Side-chain substitutions in a nanobody directed at a bacterial PIN family protein

A largely helical surface that mixes exposed hydrophobic side chains with charged and amide groups poses a problem of matching: a binder has to cover the former without stranding the latter away from water or a polar partner. Here that surface belongs to a putative toxin of the PIN family, from a bacterial toxin-antitoxin system, and the binder is a nanobody of 116 residues. All structures and binding effects described here are computed predictions, not measurements.

Target sequence: MKIVLDTNVLISSFLGTGNPRKIIDLWKNGEITLCLSREILQEYFKVLQRLSLTGEKELEEIAQLFATGYHTLFVNQPKNIKINLKNQEDIKLFECAFELKADLIVSGDKSVLNVREYFAIKVLSPTQFIDLYQKKLK

Starting nanobody sequence: QVQLQESGGGLVQAGGSLRLSCVASGRTEGIFTDVWFRQAPGKERKFVAAIGFTFTLYAESVKGRFTISRDNAKNTVHLQMNSLKPEDTAVYYCHSTDYDLGPGYWGKGTQVTVSS

Folding the sequences together gives this model.
């Protein structure tokens, strides 16, 4: 299963043990593949660098996994797409997902979730993703 | 194919300094993240520092003492290691990820030994 993960879900995974954390744990275990573009990866590293100033040791583990390309698919500059979004910075999620043929975009942001679907790519919340993934295991 | 070679390891007294280098050959255009790892005897390989196109990251245990840098013209990554401690004793490996090509590449490692 190939997903594009909104950066806010990554941030949330460090703040608690809820569904954002479960998604990161699935990735660390090799159960899902993260789809990345240059812009998304840069945003991830900016967040990891900022959060590393807090001294959390789990951040080192996650940072090295991204730095070594662990269980990821990558596109440098995906093709531009036409999509009407309130926040233009969210377009990169859909461009990455479309170029790499991701199955899902996972985000907690209402403006992203309101798209619901872009071609064959579904937009799910962390809770919706975990519910879907747990049903698939059965 | 990318080949990586570390150098600059050796024996040093606690409080001393070393500068490690990692030279990449066969490296062409791409987006690279370069990482230093270290492995002490009988332990798992541990992250030390990473450098990419717009960022650097450090393990907490080395922050403020080690500095990663990159000379893209020479395809060389450096690790400046200051205020060395016996617990820094390890084999140091460089790793390079070209995100376009998939799996990264490892060097053969260089031994660093810090005596008390």
């Amino acid at each position: 299963m190939k997903i594009v993960l909104d950066t806010n879900v990554l941030i949330s995974s460090f703040l608690g043990t809820g569904n954002p954390r479960k998604i990161i744990d699935l990735w660390k275990n090799g159960e899902i593949t993260l789809c990345l573009s240059r812009e998304i990866l840069q945003e991830y590293f900016k967040v990891l660098q900022r959060l590393s100033l807090t001294g959390e040791k789990e951040l080192e583990e996650i940072a090295q996994l991204f730095a070594t390309g662990y269980h990821t698919l990558f596109v440098n500059q995906p093709k531009n797409i036409k999509i009407n979004l309130k926040n233009q910075e969210d377009i990169k999620l859909f461009e990455c997902a479309f170029e790499l043929k991701a199955d899902l975009i996972v985000s907690g942001d209402k403006s992203v979730l309101n798209v619901r679907e872009y071609f064959a790519i579904k937009v799910l919340s962390p809770t919706q993703f975990i519910d879907l993934y747990q049903k698939k295991l059965k | 194919q990318v080949q990586l070679q570390e150098s600059g390891g050796g024996l040093v007294q606690a409080g001393g300094s070393l500068r490690l280098s990692c030279v990449a050959s066969g490296r062409t255009e791409g987006i690279f993240t370069d990482v230093w790892f270290r492995q002490a005897p009988g332990k798992e390989r541990k992250f030390v520092a990473a450098i990419g196109f717009t960022f650097t990251l450090y393990a907490e245990s080395v922050k403020g003492r080690f500095t990663i840098s990159r000379d893209n013209a020479k395809n060389t990554v450096h690790l400046q290691m200051n205020s060395l401690k016996p617990e820094d004793t390890a084999v140091y490996y460089c790793h390079s990820t070209d995100y376009d090509l998939g799996p990264g590449y490892w060097g053969k490692g260089t031994q660093v030994t810090v005596s008390s």

Numbering runs sequentially along each chain and follows no antibody scheme. All mutations are in the binder. Each mutant is made from, and compared with, the current lead, which is initially the starting nanobody.

The mutation p.Phe53Asp yields a binder that is predicted to grip the target more firmly than the starting nanobody does. In CDR2, Phe53 rests against target Arg38 and Gln42, whereas aspartate forms a salt bridge with Arg38. Pairing the charges probably outweighs the loss of a hydrogen bond between binder Thr97 and the backbone of target Thr68. This mutant becomes the current lead.

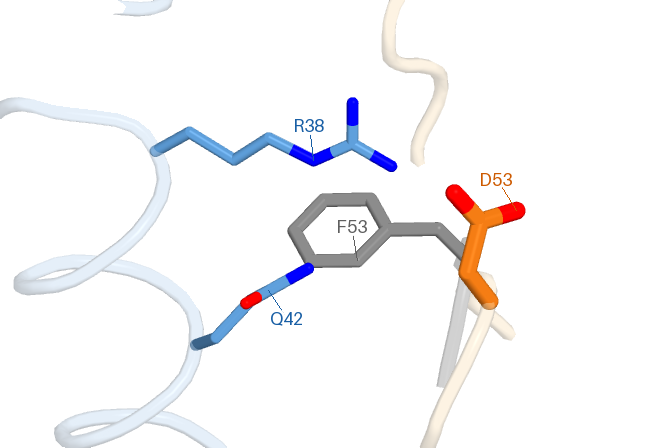
The p.Phe53Asp site, with the old side chain in gray, the new one in orange, and target Arg38 and Gln42 in blue. Dashes in these pictures mark polar contacts in a single prediction; the text follows the consensus of the predictions, so the two can differ.

The p.Leu57Ile/p.Tyr99Pro mutant is predicted to bind far worse and is set aside. In the current lead, Leu57 in CDR2 touches target Phe45, Leu48 and Gln49, while Tyr99 in CDR3 lies against target Leu41, Gly69 and Phe74 and hydrogen bonds to the backbone of Phe66. The mutant cannot be placed reliably on the target. Proline lacks both aromatic ring and hydroxyl and constrains the loop, making it a plausible cause, although neither mutation is isolated.

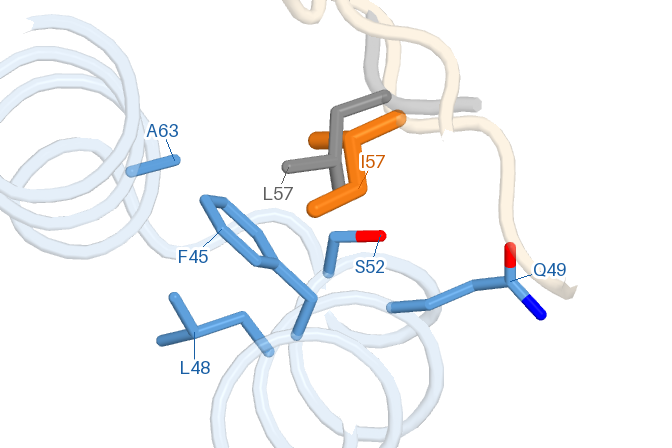
The p.Leu57Ile site with target Phe45, Leu48, Gln49, Ser52 and Ala63.

Consider p.Ile31Val/p.Phe55Tyr/p.Thr97Arg, which greatly worsens predicted binding and is not retained. Val31 in CDR1 loses the contacts of isoleucine with target Arg38, Phe74 and Asn76, while Tyr55 in CDR2 keeps target Phe45 and adds Gln49. In CDR3, Arg97 trades target Ala67 and Thr68 for Phe74 and a hydrogen bond to the Phe66 backbone. The nanobody shifts, drawing its Thr33 and Val35 off target Ala67 and its Tyr99 off target Leu41, which may account for the penalty.

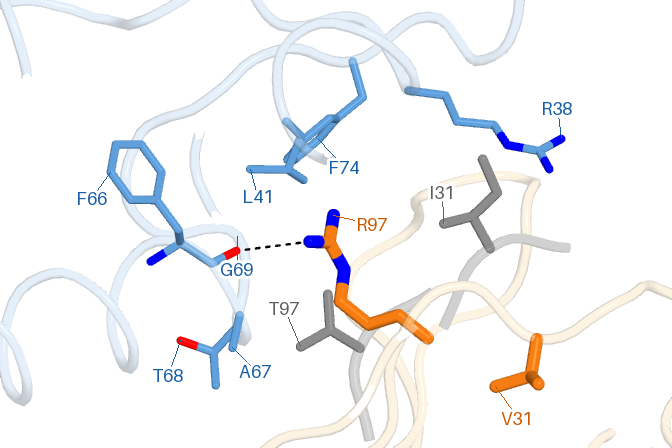
The p.Thr97Arg and p.Ile31Val sites with target residues including Arg38, Phe66, Ala67, Thr68 and Phe74.

The combination p.Gly52Leu/p.Leu57Ile/p.Thr97Tyr yields a binder expected to hold the target more firmly than the current lead does. Gly52 in CDR2 has no stable contact, but leucine reaches target Leu41 and Phe45. Ile57 keeps target Phe45 and Leu48 and exchanges Gln49 for Ala63. Tyr97 gives up a hydrogen bond to the target Ala67 backbone and lies across Thr68 and Gly69, while binder Asp53 gains a hydrogen bond to target Gln42. Greater burial of nonpolar surface is a likely explanation. All three mutations are carried forward, and the acceptance of Ile57 strengthens the case against Pro99.

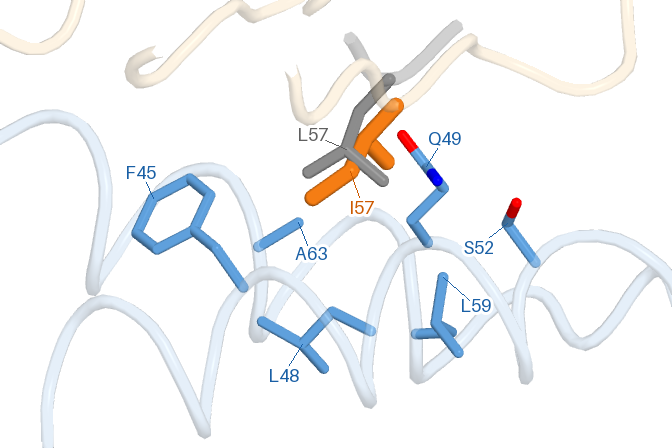
The p.Leu57Ile site with target Phe45, Leu48, Gln49, Ser52, Leu59 and Ala63.

The p.Thr56Ser/p.Tyr99Lys mutant is computed to bind far worse and is discarded. Ser56 in CDR2 keeps the backbone hydrogen bond to target Gln49 but loses the additional one made by threonine. Lys99 still touches target Phe74 but loses Leu41 and the bond to the Phe66 backbone. A flexible, charged chain is probably a poor substitute for a ring in this hydrophobic patch, though serine may share the cost.

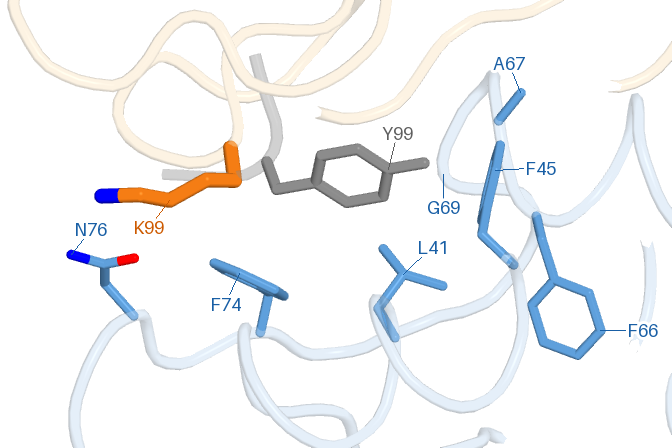
The p.Tyr99Lys site with target residues including Leu41, Phe66, Gly69 and Phe74.

Consider p.Thr33Val/p.Pro103Lys, which is predicted to improve binding. Val33 in CDR1 meets target Phe45 and Ala67 just as threonine does, but offers these nonpolar neighbors a methyl group in place of a hydroxyl. Position 103 in CDR3 makes no lasting contact with either side chain. Binder Tyr99 gains target Leu36 and Gly69, and binder Leu52 gains target Gln42. Easier burial of valine may explain the result, although an indirect effect of Lys103 cannot be excluded. Both mutations enter the current lead.

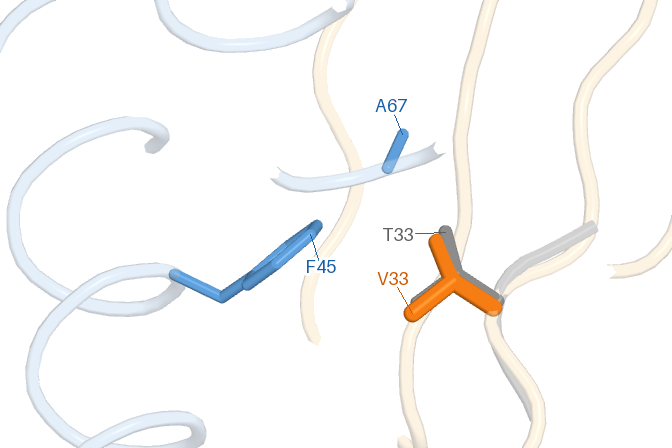
The p.Thr33Val site with target Phe45 and Ala67.

The combination p.Ile31Val/p.Tyr97Lys/p.Gly104Gln yields a binder whose modelled grip is about as firm as that of the current lead, which stays in place. Val31 keeps target Arg38 and Phe74 but not Asn76, which binder Asp100 now engages. Lys97 covers target Thr68 and Gly69 as tyrosine does, presumably with its methylene groups. Gln104 in CDR3 adds a hydrogen bond to the target Thr68 backbone where glycine has no regular contact. Gains and losses may cancel.

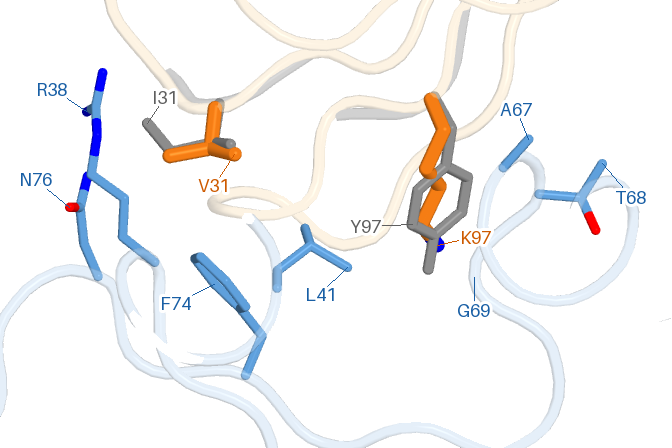
The p.Ile31Val and p.Tyr97Lys sites with target residues including Arg38, Thr68, Gly69, Phe74 and Asn76.

The p.Ile31Met/p.Val33Ile/p.Phe55His mutant is predicted to bind about as well as the current lead and is not adopted. Met31 leaves target Arg38, Phe74 and Asn76, but binder Phe32 settles against target Arg38, Leu41 and Phe74, perhaps in compensation. Ile33 preserves the contacts with target Phe45 and Ala67, and His55 those with target Phe45 and Lys46.

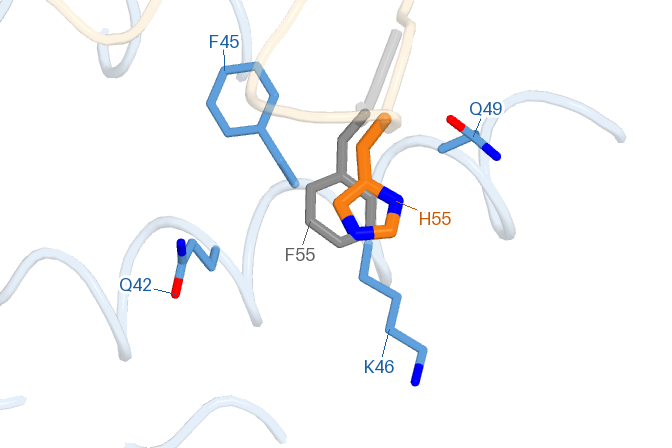
The p.Phe55His site with target Gln42, Phe45, Lys46 and Gln49.

Consider p.Leu52Lys/p.Asp53Glu/p.Ala59Lys, which leaves predicted binding essentially unchanged. Lys52 retains target Leu41 and Phe45 but not Gln42, and Glu53 loses the hydrogen bond that aspartate makes to target Gln42. Ala59 in CDR2 only grazes target Glu60, whereas lysine forms a salt bridge with it, possibly offsetting those losses. The current lead is kept.

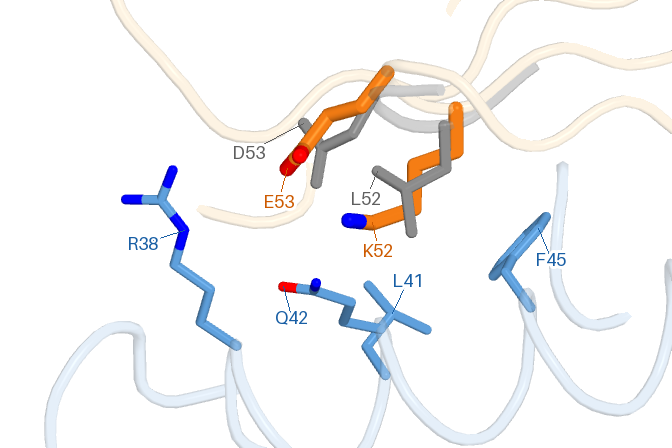
The p.Leu52Lys and p.Asp53Glu sites with target Arg38, Leu41, Gln42 and Phe45.

The combination p.Leu52Gly/p.Phe55Ser/p.Tyr97Ile yields a binder expected to grip less firmly than the current lead, and it is dropped. Gly52 forfeits the contacts of leucine with target Leu41, Gln42 and Phe45. Ser55 and Ile97 keep the partners of the rings they replace, but with smaller side chains. Binder Ile31 also yields target Arg38 and Phe74 to binder Phe32, and binder Thr56 loses a hydrogen bond to target Gln49. Thinner coverage around target Phe45 is a reasonable explanation.

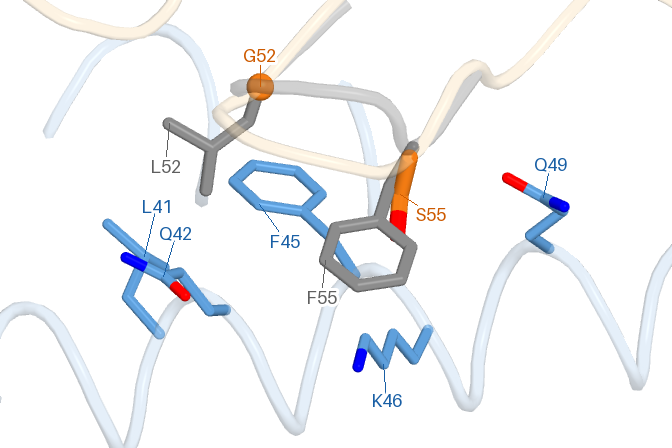
The p.Phe55Ser and p.Leu52Gly sites with target Leu41, Gln42, Phe45, Lys46 and Gln49.

The p.Phe55Tyr/p.Asp100Asn mutant is computed to bind about equally well and does not replace the current lead. Tyr55 keeps target Phe45 and Lys46 and adds Gln49. Position 100 in CDR3 merely brushes target Phe74 and Asn76, whether acid or amide. The tolerance of Tyr55 here suggests that it is not the main cause of the earlier shift of the nanobody.

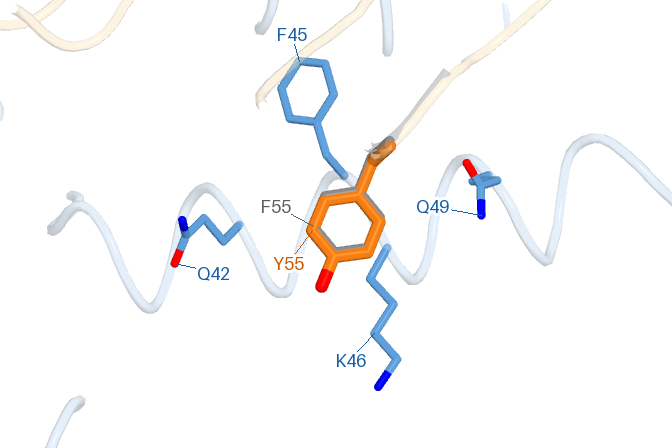
The p.Phe55Tyr site with target Gln42, Phe45, Lys46 and Gln49.

Consider p.Ile31Val/p.Tyr97Arg/p.Tyr99Phe, which has little effect on modelled binding and is not carried forward. Val31 again cedes target Asn76 to binder Asp100, and Arg97 keeps target Thr68 and Gly69 while bonding to the Thr68 backbone. Phe99 loses target Leu36 and the hydrogen bond to Phe66 but holds Leu41, Gly69 and Phe74, suggesting that the ring matters more than the hydroxyl. Val31 and Arg97 also occur in the mutant that shifts, so their effects seem to depend on the surrounding sequence.

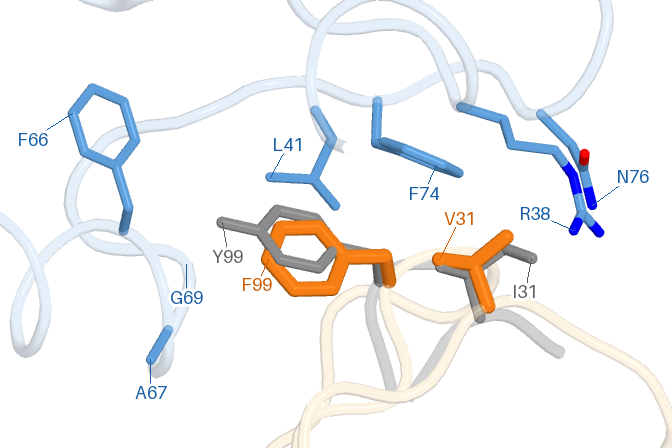
The p.Tyr99Phe and p.Ile31Val sites with target residues including Arg38, Leu41, Phe66, Gly69 and Phe74.

The combination p.Leu52Ile/p.Tyr97Ala/p.Asp100Phe yields a binder predicted to hold the target far less firmly than the current lead does, and it is rejected. Ile52 keeps target Leu41 and Phe45 but loses Gln42, Ala97 keeps target Thr68 but loses Gly69, and Phe100, like aspartate, scarcely reaches target Phe74. These modest changes do not fully explain so large a drop. Lost bulk at 97, branching near the backbone at 52 and a poorly buried ring at 100 could each contribute.

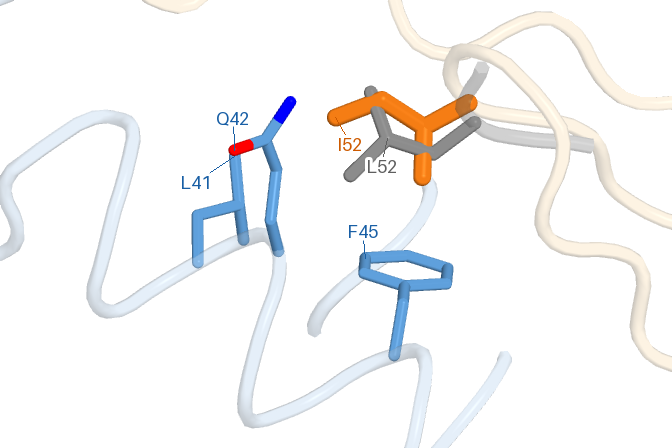
The p.Leu52Ile site with target Leu41, Gln42 and Phe45.

The p.Thr56Gly/p.Tyr99His mutant is expected to bind worse, so the current lead stands. Gly56 retains only the backbone hydrogen bond to target Gln49. His99 touches target Leu41 and Phe74 but loses Leu36, Gly69 and the bond to Phe66. The smaller, more polar imidazole probably fills this patch less well, and glycine may also loosen CDR2.

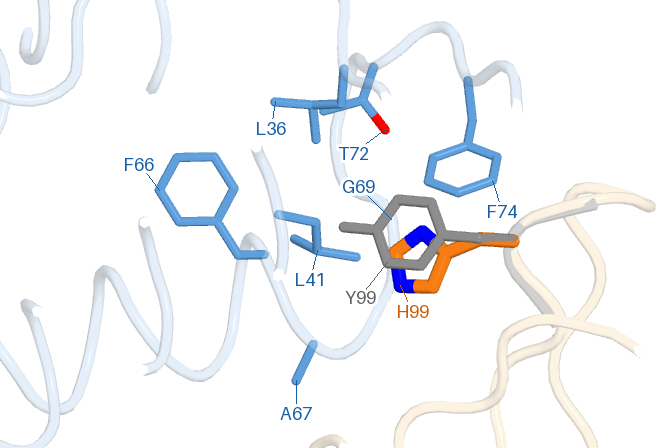
The p.Tyr99His site with target residues including Leu36, Leu41, Phe66, Gly69 and Phe74.

Consider p.Thr56Arg/p.Ala59Ser, which leaves computed binding much as it is and is not retained. Arg56 keeps only the backbone hydrogen bond to target Gln49, and Ser59 makes fuller contact with target Glu60 than alanine does. The extra bond from Thr56 thus appears dispensable, which points to position 99 as the main liability in the Ser56 and Gly56 mutants.

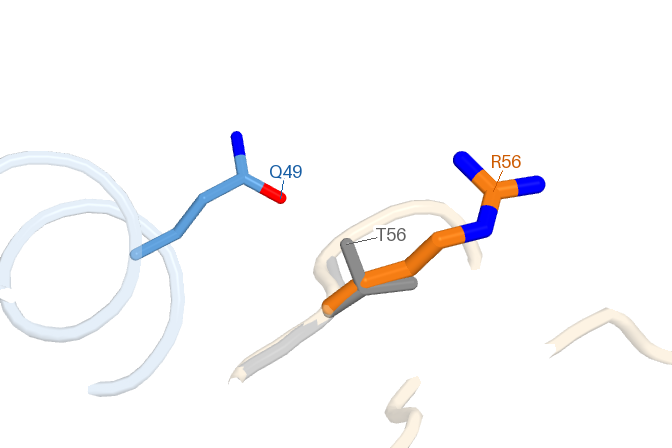
The p.Thr56Arg site with target Gln49.

The pair p.Asp53Leu/p.Tyr97Trp yields a binder predicted to grip about as firmly as the current lead, which is kept. Leu53 replaces the hydrogen bond to target Gln42 with simple packing, Trp97 covers target Thr68 and Gly69 as tyrosine does, and binder Asp100 gains a hydrogen bond to target Asn76. A charge at 53 seems unnecessary in this background, where Asp53 no longer shows its salt bridge to target Arg38.

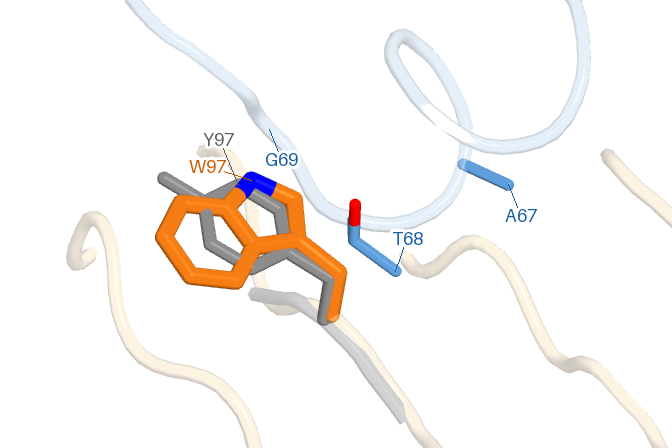
The p.Tyr97Trp site with target Ala67, Thr68 and Gly69.

The p.Ile57Tyr mutant is modelled to bind about as well as the current lead and is not adopted. Tyrosine keeps target Leu48 and Ala63, gives up Phe45, and extends to Ser52, Leu59 and Glu60, hydrogen bonding to the backbone of the last. The wider reach may simply repay the lost hydrophobic contact.

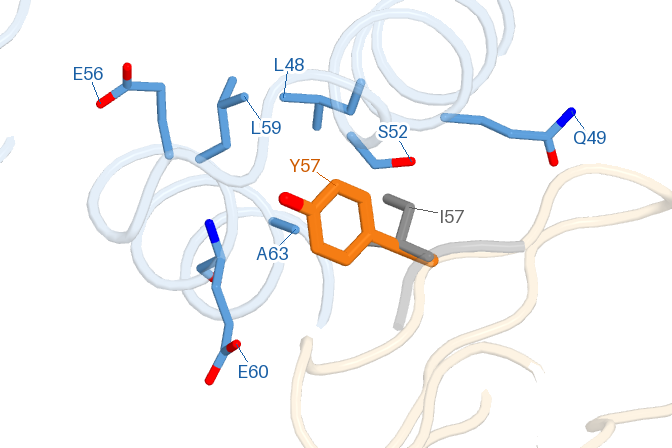
The p.Ile57Tyr site with target residues including Leu48, Ser52, Leu59, Glu60 and Ala63.

The best design overall is p.Thr33Val/p.Gly52Leu/p.Phe53Asp/p.Leu57Ile/p.Thr97Tyr/p.Pro103Lys. It is predicted to bind far better than the starting nanobody, and its interface is modelled with confidence.

Final nanobody sequence: QVQLQESGGGLVQAGGSLRLSCVASGRTEGIFVDVWFRQAPGKERKFVAAILDTFTIYAESVKGRFTISRDNAKNTVHLQMNSLKPEDTAVYYCHSYDYDLGKGYWGKGTQVTVSS

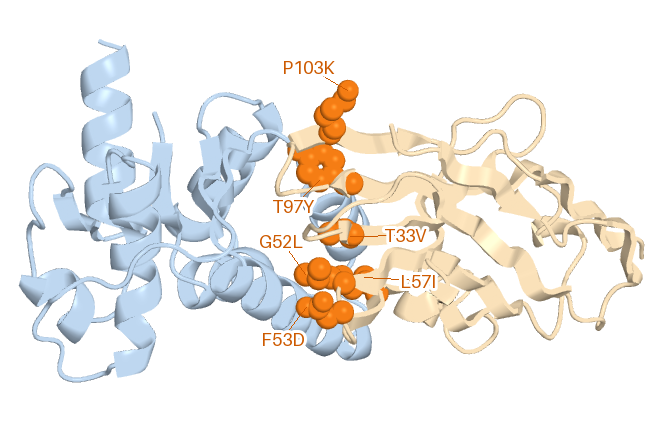
The whole final complex, with the target in pale blue, the binder in pale orange, and side chains that differ from the start as orange spheres.

The predictions favor a binder that covers the hydrophobic surface around target Leu41, Phe45, Ala67 and Phe74. Binder position 99 appears the most demanding and is best served by tyrosine or phenylalanine. Binder Val33, Leu52, Ile57 and a ring at 55 surround target Phe45, while a long or aromatic side chain at 97 spans target Thr68 and Gly69. Binder Ile31 covers target Arg38 and Phe74, and the framework residues Phe37 and Phe47, which are never varied, rest on target Gln64.

The polar contacts allow more latitude: aspartate is favored over phenylalanine at binder position 53, yet positions 53, 56 and 59 all accept other side chains in some combination. The changes to avoid, each seen only alongside other mutations, are proline, lysine or histidine at 99, a return to glycine at 52 together with loss of the rings at 55 and 97, and alanine at 97 together with Ile52 and Phe100. Extra contacts at the rim do not by themselves ensure stronger predicted binding.